# Reading the interface of a minibinder and a bacterial isomerase

The surface this binder covers is made mostly of loops, which present prolines, aromatic rings and scattered charged side chains. It belongs to N-(5'-phosphoribosyl)anthranilate isomerase from Acinetobacter, an enzyme of tryptophan biosynthesis.

Target sequence: MSQSNQKRTRAKICGITRKQDVQAVVVAGADAIGFVFFPPSPRNVTVEQAEELAKLVPPYVQMVGLFVNASVTEIQDILDCVPLDVLQLHGDETPEQCQEIARHCKRRWYKAIQVKPDLDVIAEIQKYQAAGASAVLLDAWHPELKGGTGHQFDWSKFPKLDIPLILAGGLTPDNVIDAIHTTGAFAVDVSGGVESAKGIKDQQLIERFMQGVQRGSAK

Starting binder, 67 residues: PNFDNLDMYMEAGKDYAEDVDLSEEELEQAVKEFKKALKKANGEAKSGKEMIQMIKEWYEKWVERKK

Predicted structure:
Amino acid sequence: MSQSNQKRTRAKICGITRKQDVQAVVVAGADAIGFVFFPPSPRNVTVEQAEELAKLVPPYVQMVGLFVNASVTEIQDILDCVPLDVLQLHGDETPEQCQEIARHCKRRWYKAIQVKPDLDVIAEIQKYQAAGASAVLLDAWHPELKGGTGHQFDWSKFPKLDIPLILAGGLTPDNVIDAIHTTGAFAVDVSGGVESAKGIKDQQLIERFMQGVQRGSAK
Amino acid sequence: PNFDNLDMYMEAGKDYAEDVDLSEEELEQAVKEFKKALKKANGEAKSGKEMIQMIKEWYEKWVERKK
């Protein structure tokens, strides 16, 4: 159940904006597709765009909506039109705010935590676990710490806990095998590392990424 | 709205700045300018929506200066 057993690592491709990219992700065998509902992002989709994209997503592929500090009303308005399966709460949401969202919207959710050098990651994970999170995503990339590439925390310090942990931040086809081997993560989540331009996926990069996930899972 | 964590907003701003042909030094300065604008918007805006609108307007002016 937890990432403590080396089994098939799941994969999510986030920041989908085009129908052809939905098709590429599904064909490549991803477990989940992510839609970003955060207007400042170059990967943002409108409700209308997401509704059209969702029509192409078959059963057994999860649709995850990414939100940053969105109100219950804002999330519910999207859910009324887009059949999201899971909510990814990627902002400053407190455990209490996450519980309120879950109560009203009646969806499973997980919290993204941006890992920083002085953060007690295990304590932070346990806080959201106690609030009812189905998983926690550890975002290993920090935009302020290095020009162009950001900061990536030491994967060898990825915790071993009972809740499913998702690794995100800086993943690429070239590093995903090592990431899986080092962390034993339940799932990996990629966005920019499989793009040819901001918000535009590259089919070959997606295929290579998924091949890397399959190989990482085998060893 | 006084959010404690602006990392997603910073990531978005860096993504847009990278679309302009900048040297490494120019990119570092652009990130500093954006961070300052973002902190100002966070402190002045009454909601996340207003903050986003203020940042969008700042970015449009910034792009005009650089292109």

The binder's N-terminal loop lies against target N69, D92 and Q114. Helix 1 supplies most of the contacts, meeting a nonpolar patch at target F38 and V68, the region around W141, and the basic residues R43 and K198. Helix 3 reaches target P39, P40 and E74.

The structures here are computed, so every effect on binding is a prediction rather than a measurement. Each mutant is built on the running best, initially the starting binder, and compared with it.

## 1. A12M

Relative to the running best, A12M is predicted to weaken the association with the target greatly. Binder A12, in helix 1, rests its methyl group on target P40. With methionine there, the binder has no reliable placement. The likely reason is that the helix passes too close to the target loop to admit a long side chain. A12 stays.

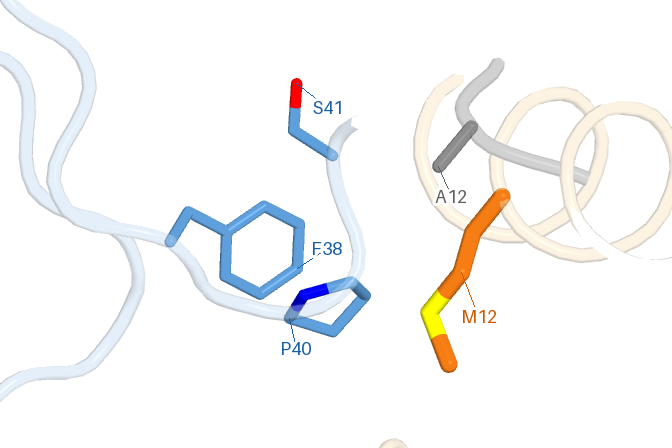
A12M beside target F38, P40 and S41, with the old side chain in gray, the new one in orange and target residues in blue. Only one of the repeated predictions is pictured each time, with dashes for its possible hydrogen bonds; some don't hold up in repeat predictions, and the text doesn't count them.

## 2. F3L+Y9W

Taken alone, the F3L+Y9W mutant is predicted to bind far less tightly than the running best. Binder F3, in the N-terminal loop, lies against target N69, while Y9 in helix 1 covers target F38 and V68. The mutant's position on the target is uncertain. Leucine gives up a flat ring and tryptophan needs extra room, so either could be responsible. Neither is kept.

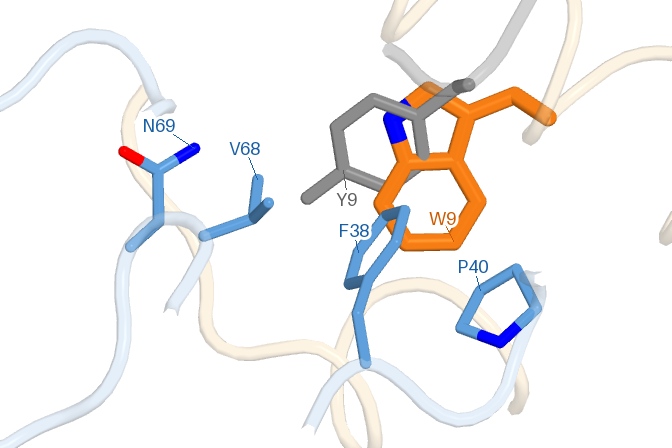
Y9W with target F38, P40, V68 and N69.

## 3. D4P

D4P is expected to weaken binding severely. Binder D4 sits in the loop, where its backbone hydrogen-bonds to target D92 even though both side chains are negative. Proline removes the like charge, yet no convincing complex emerges. Because proline lacks an amide hydrogen and restricts the backbone, it may disrupt that bond or the loop shape that supports it. The mutation is dropped.

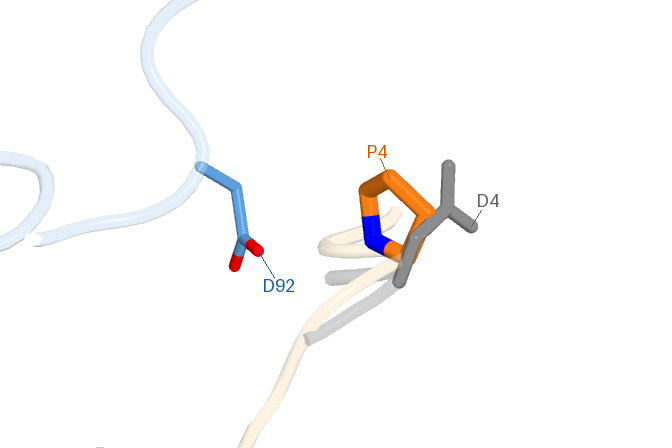
D4P next to target D92.

## 4. F3A

If F3A is introduced, the predicted verdict for binding is major impairment. Alanine removes the ring that binder F3 lays against target N69, and the binder no longer settles into a clear position. The ring probably helps anchor the loop. Its loss might also account for mutant 2, although that does not clear Y9W. F3 stays.

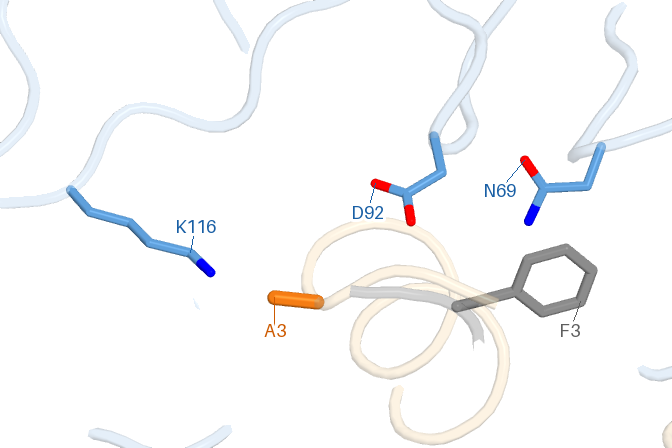
F3A laid onto the earlier design's pose, with target N69, D92 and K116.

## 5. D4K+E11R

If I had to sum up the predicted binding of D4K+E11R in a word, it'd be "better." Beforehand, binder D4 sits near target D92 and binder E11, in helix 1, near target D139, in each case acid against acid. K4 keeps the backbone hydrogen bond to D92 without the like charge. R11 forms a salt bridge with D139 and preserves the contact with target W141.

Better charge matching plausibly explains the gain, though the share due to each mutation is unknown. This mutant becomes the running best.

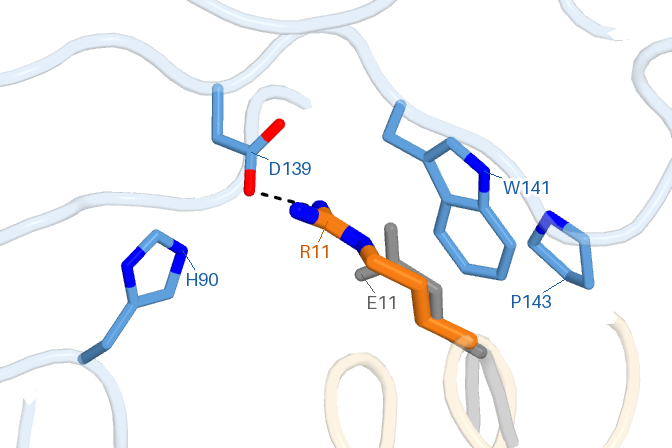
E11R among target H90, D139, W141 and P143.

## 6. Y9R+Y16V

If the binder undergoes Y9R+Y16V, its complex with the target is predicted to form far less readily. Both tyrosines belong to helix 1. In the running best, Y9 covers target F38 and V68 and hydrogen-bonds to N69, while Y16 leans on target P42. The mutant yields no trustworthy arrangement. Putting a charge against the nonpolar patch is a plausible cause, but this pair cannot separate it from the effect of valine. Both are discarded.

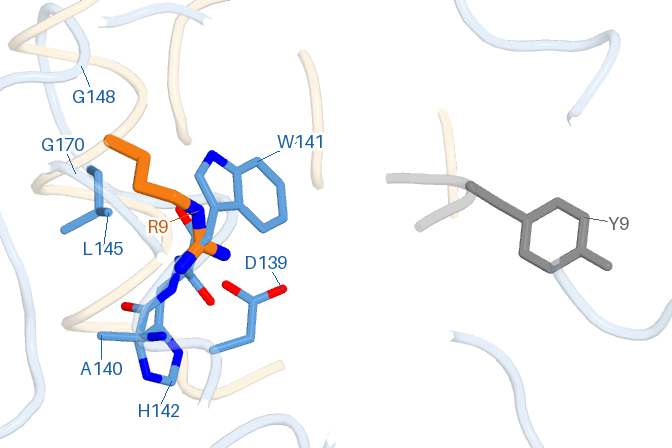
Y9R laid onto the earlier design's pose, with target residues including D139, W141, H142 and L145.

## 7. Y16I

Relative to the running best, Y16I is predicted to strengthen the association greatly. Binder position 16 loses its contact with target P42, and the isoleucine only grazes P40. Elsewhere, binder I52 gains a contact with target F38.

The local contacts do not explain so large a gain. Perhaps replacing the bulky ring lets the helices seat differently against the target loop. Y16I joins D4K+E11R in the running best.

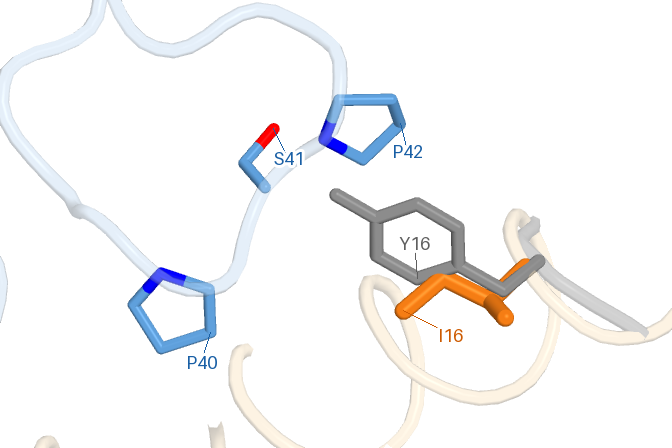
Y16I beside target P40, S41 and P42.

## 8. Y59L

On its own, the Y59L mutant is expected to hold the target much less tightly than the running best. Binder Y59, in helix 3, makes only glancing contact with target P40, yet leucine leaves the complex poorly defined. So faint a contact hardly accounts for this, and the ring may instead help support the binder's own fold. Y59 is retained.

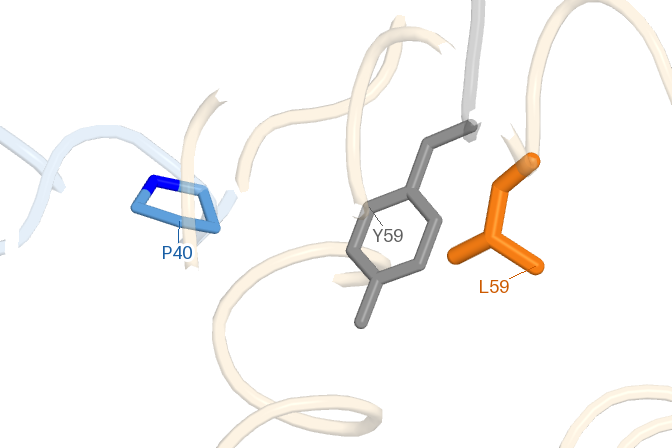
Y59L laid onto the earlier design's pose, near target P40.

## 9. R11K+A12S

R11K+A12S is expected to weaken binding sharply. In helix 1, R11 pairs with target D139 and lies against W141, while A12 meets target P40. The mutant cannot be placed with confidence. Lysine keeps the charge but lacks arginine's broad, flat guanidinium group, and serine brings a hydroxyl to a nonpolar contact. Either could matter, however conservative each looks in a sequence. The running best is unchanged.

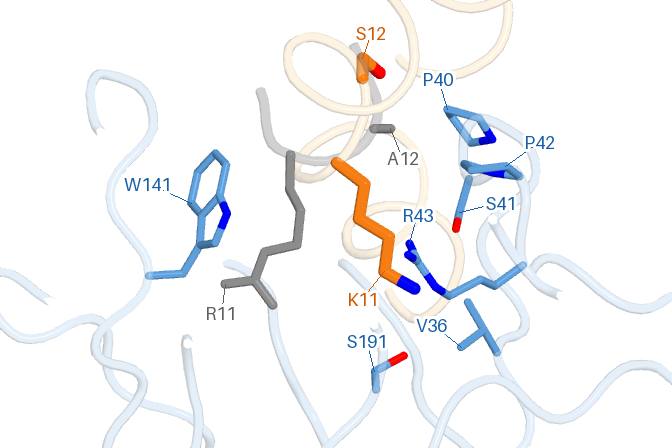
R11K+A12S laid onto the earlier design's pose, with target residues including P40, S41, R43 and W141.

## 10. N5Y+M8L

With N5Y+M8L introduced, the computed verdict for binding is severe impairment. Binder N5, in the loop, touches target D92 and hydrogen-bonds to Q114. Binder M8, in helix 1, nestles among target F38, V68 and H90. No dependable binding mode remains after the mutations. Tyrosine may be too large for the polar site, or branched leucine may fit poorly where flexible methionine lies. Neither is carried forward.

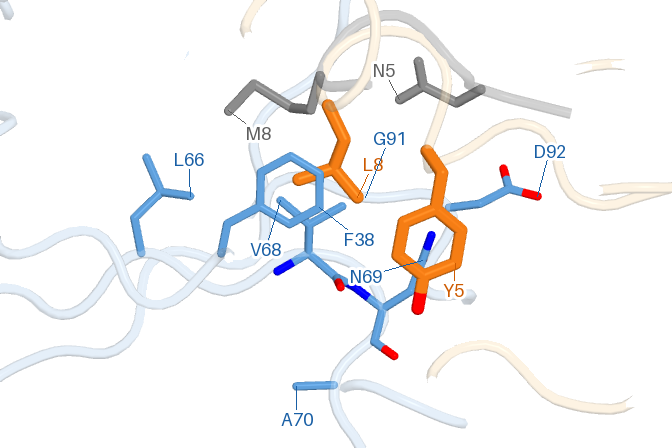
N5Y+M8L laid onto the earlier design's pose, with target residues including F38, L66, V68 and D92.

## 11. I52F

If I had to sum up the prediction for I52F briefly, it'd be "far worse." Binder I52, in helix 3, sits against target F38, P39 and P40. With phenylalanine, the binder's placement becomes unreliable. An aromatic ring is chemically a reasonable partner for these residues, so the trouble is more likely its size or shape. The mutation is rejected.

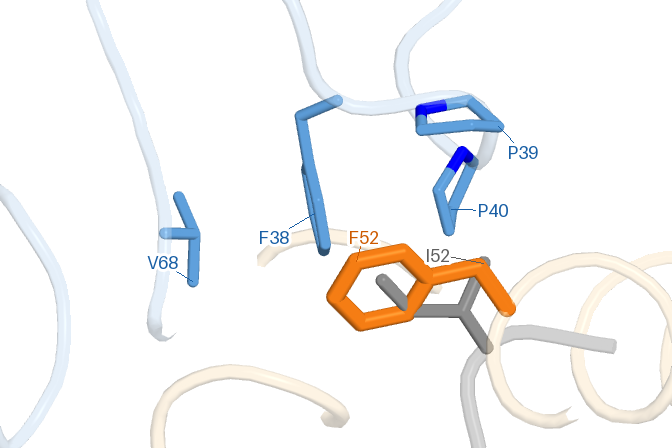
I52F with target F38, P39, P40 and V68.

## 12. D15E

If the binder undergoes D15E, the complex is expected to form less readily. Binder D15, in helix 1, touches target P42 and forms salt bridges with R43 and K198. Glutamate still touches P42 and K198 and pairs with R43, but the salt bridge to K198 is gone. Its extra methylene apparently moves the carboxylate away from the spot where it can serve both partners. D15 stays.

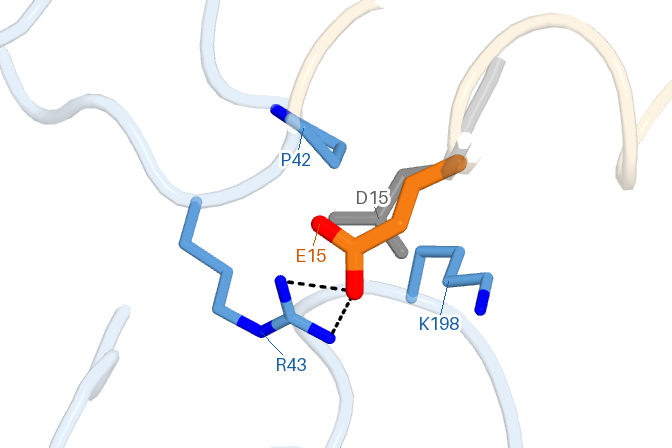
D15E beside target P42, R43 and K198.

## 13. M10Y

Compared with the running best, M10Y weakens the modelled association. Binder M10, in helix 1, lies across target W141 and P143, whereas tyrosine reaches only P143. A new contact between binder D19 and target K198 does not make up the difference. The flexible methionine probably follows this surface better than a rigid ring can, and it is kept.

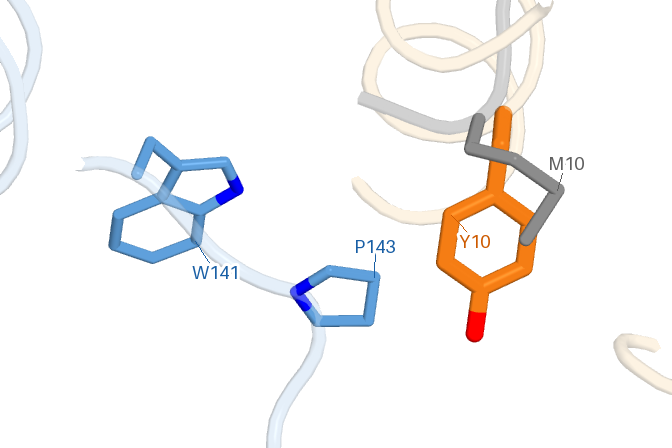
M10Y next to target W141 and P143.

## 14. E24Q+K49W

Taken alone, the E24Q+K49W mutant is predicted to bind much less tightly than the running best. Binder E24, in helix 2, forms a salt bridge with target K146, while neutral glutamine makes no lasting contact. In helix 3, K49 only brushes target E74, and tryptophan sits more fully against it.

The lost ion pair may outweigh that added contact, or a large, uncharged ring may be a poor neighbor for an acid. The two effects cannot be separated, and both mutations are dropped.

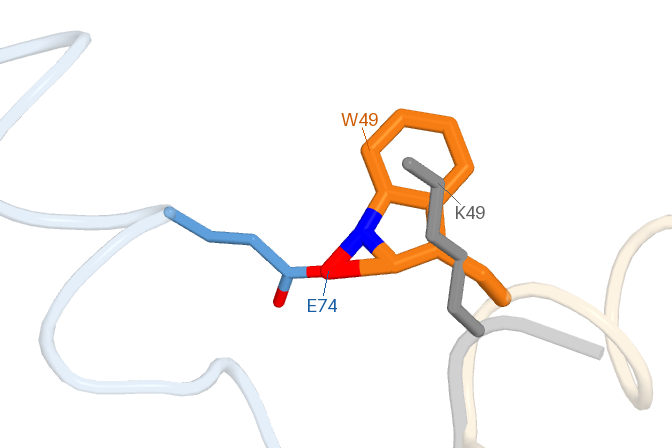
K49W beside target E74.

## 15. I52A

I52A is expected to improve binding greatly. Alanine at binder position 52 gives up target P39 but stays in touch with F38 and P40. Farther along helix 3, binder I55 and Y59 now both rest on P40.

The small side chain seems to let the helix draw closer to the target, a reading that also fits the poor result for bulky I52F. I52A is carried into the running best.

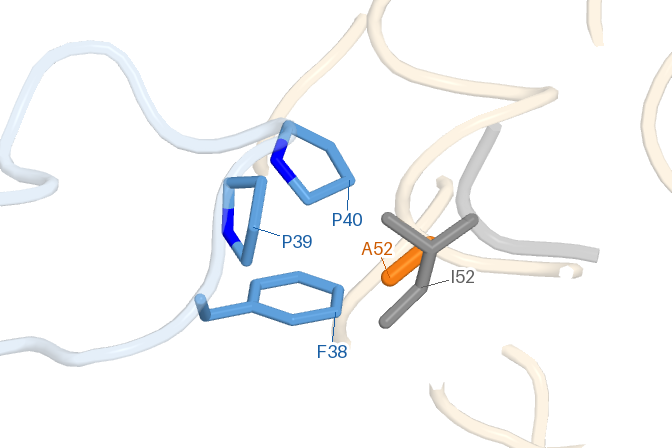
I52A with target F38, P39 and P40.

## 16. Y9F

If Y9F is introduced, the predicted verdict for binding is heavy impairment. Binder Y9 sets its ring on target F38 and V68 and hydrogen-bonds to N69. Phenylalanine lacks only the hydroxyl, yet the binder loses its well-defined position. This suggests that the bond to N69 matters, consistent with the losses in the double mutants containing Y9W and Y9R. Y9 stays.

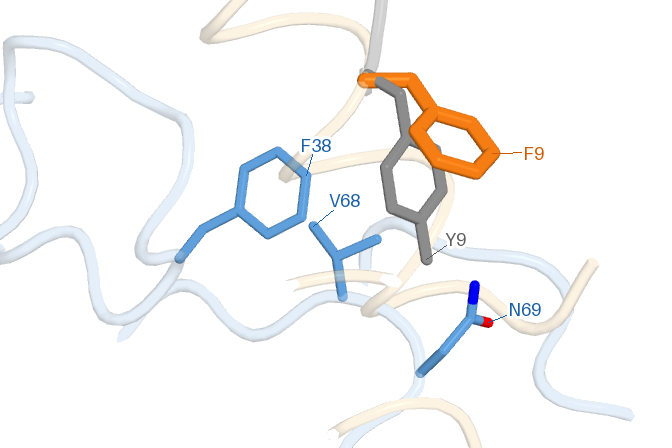
Y9F laid onto the earlier design's pose, with target F38, V68 and N69.

## The best design and what the target wants

The best design overall is mutant 15, which carries D4K+E11R+Y16I+I52A. It ranks far above the starting binder in predicted binding, and its interface is modelled with confidence.

Final sequence: PNFKNLDMYMRAGKDIAEDVDLSEEELEQAVKEFKKALKKANGEAKSGKEMAQMIKEWYEKWVERKK

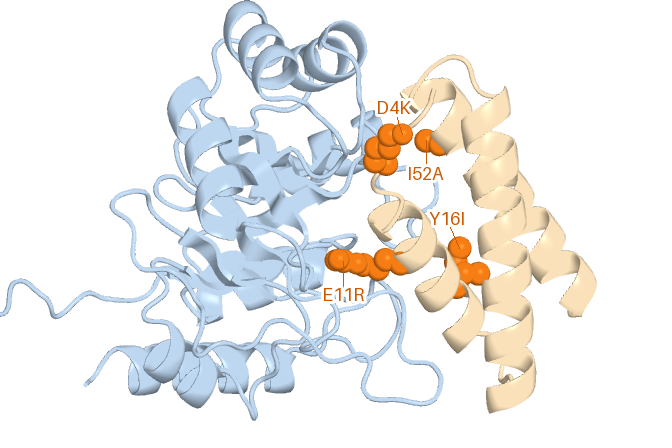
The whole final complex, with the target in pale blue, the binder in pale orange and the side chains that differ from the start as orange spheres.

The predictions favor an interface carried by helix 1. Binder M8 and Y9 cover the patch at target F38 and V68, with the tyrosine also bonding to N69, and flexible M10 meets target W141. In the binder's loop, they favor an aromatic ring at position 3 and a backbone at position 4 that can hydrogen-bond to target D92.

They also favor complementary charges of suitable reach. Binder K4 and R11, introduced as a pair, face the acidic target residues D92 and D139. The short binder D15 engages target R43 and K198, and the untested E18 also pairs with K198.

Around target P40, the favored side chains are modest in size and nonpolar: alanine at binder positions 12 and 52 and isoleucine at 16, with the larger Y59 retained farther along helix 3. The predictions argue against bulk at 12 or 52, proline at 4, a longer acid at 15, tyrosine at 10, and removing the ring at 3 or 59 or the hydroxyl at 9. Mutations at 5, 8, 24 and 49, like R11K, fare badly in pairs, so their individual costs remain uncertain.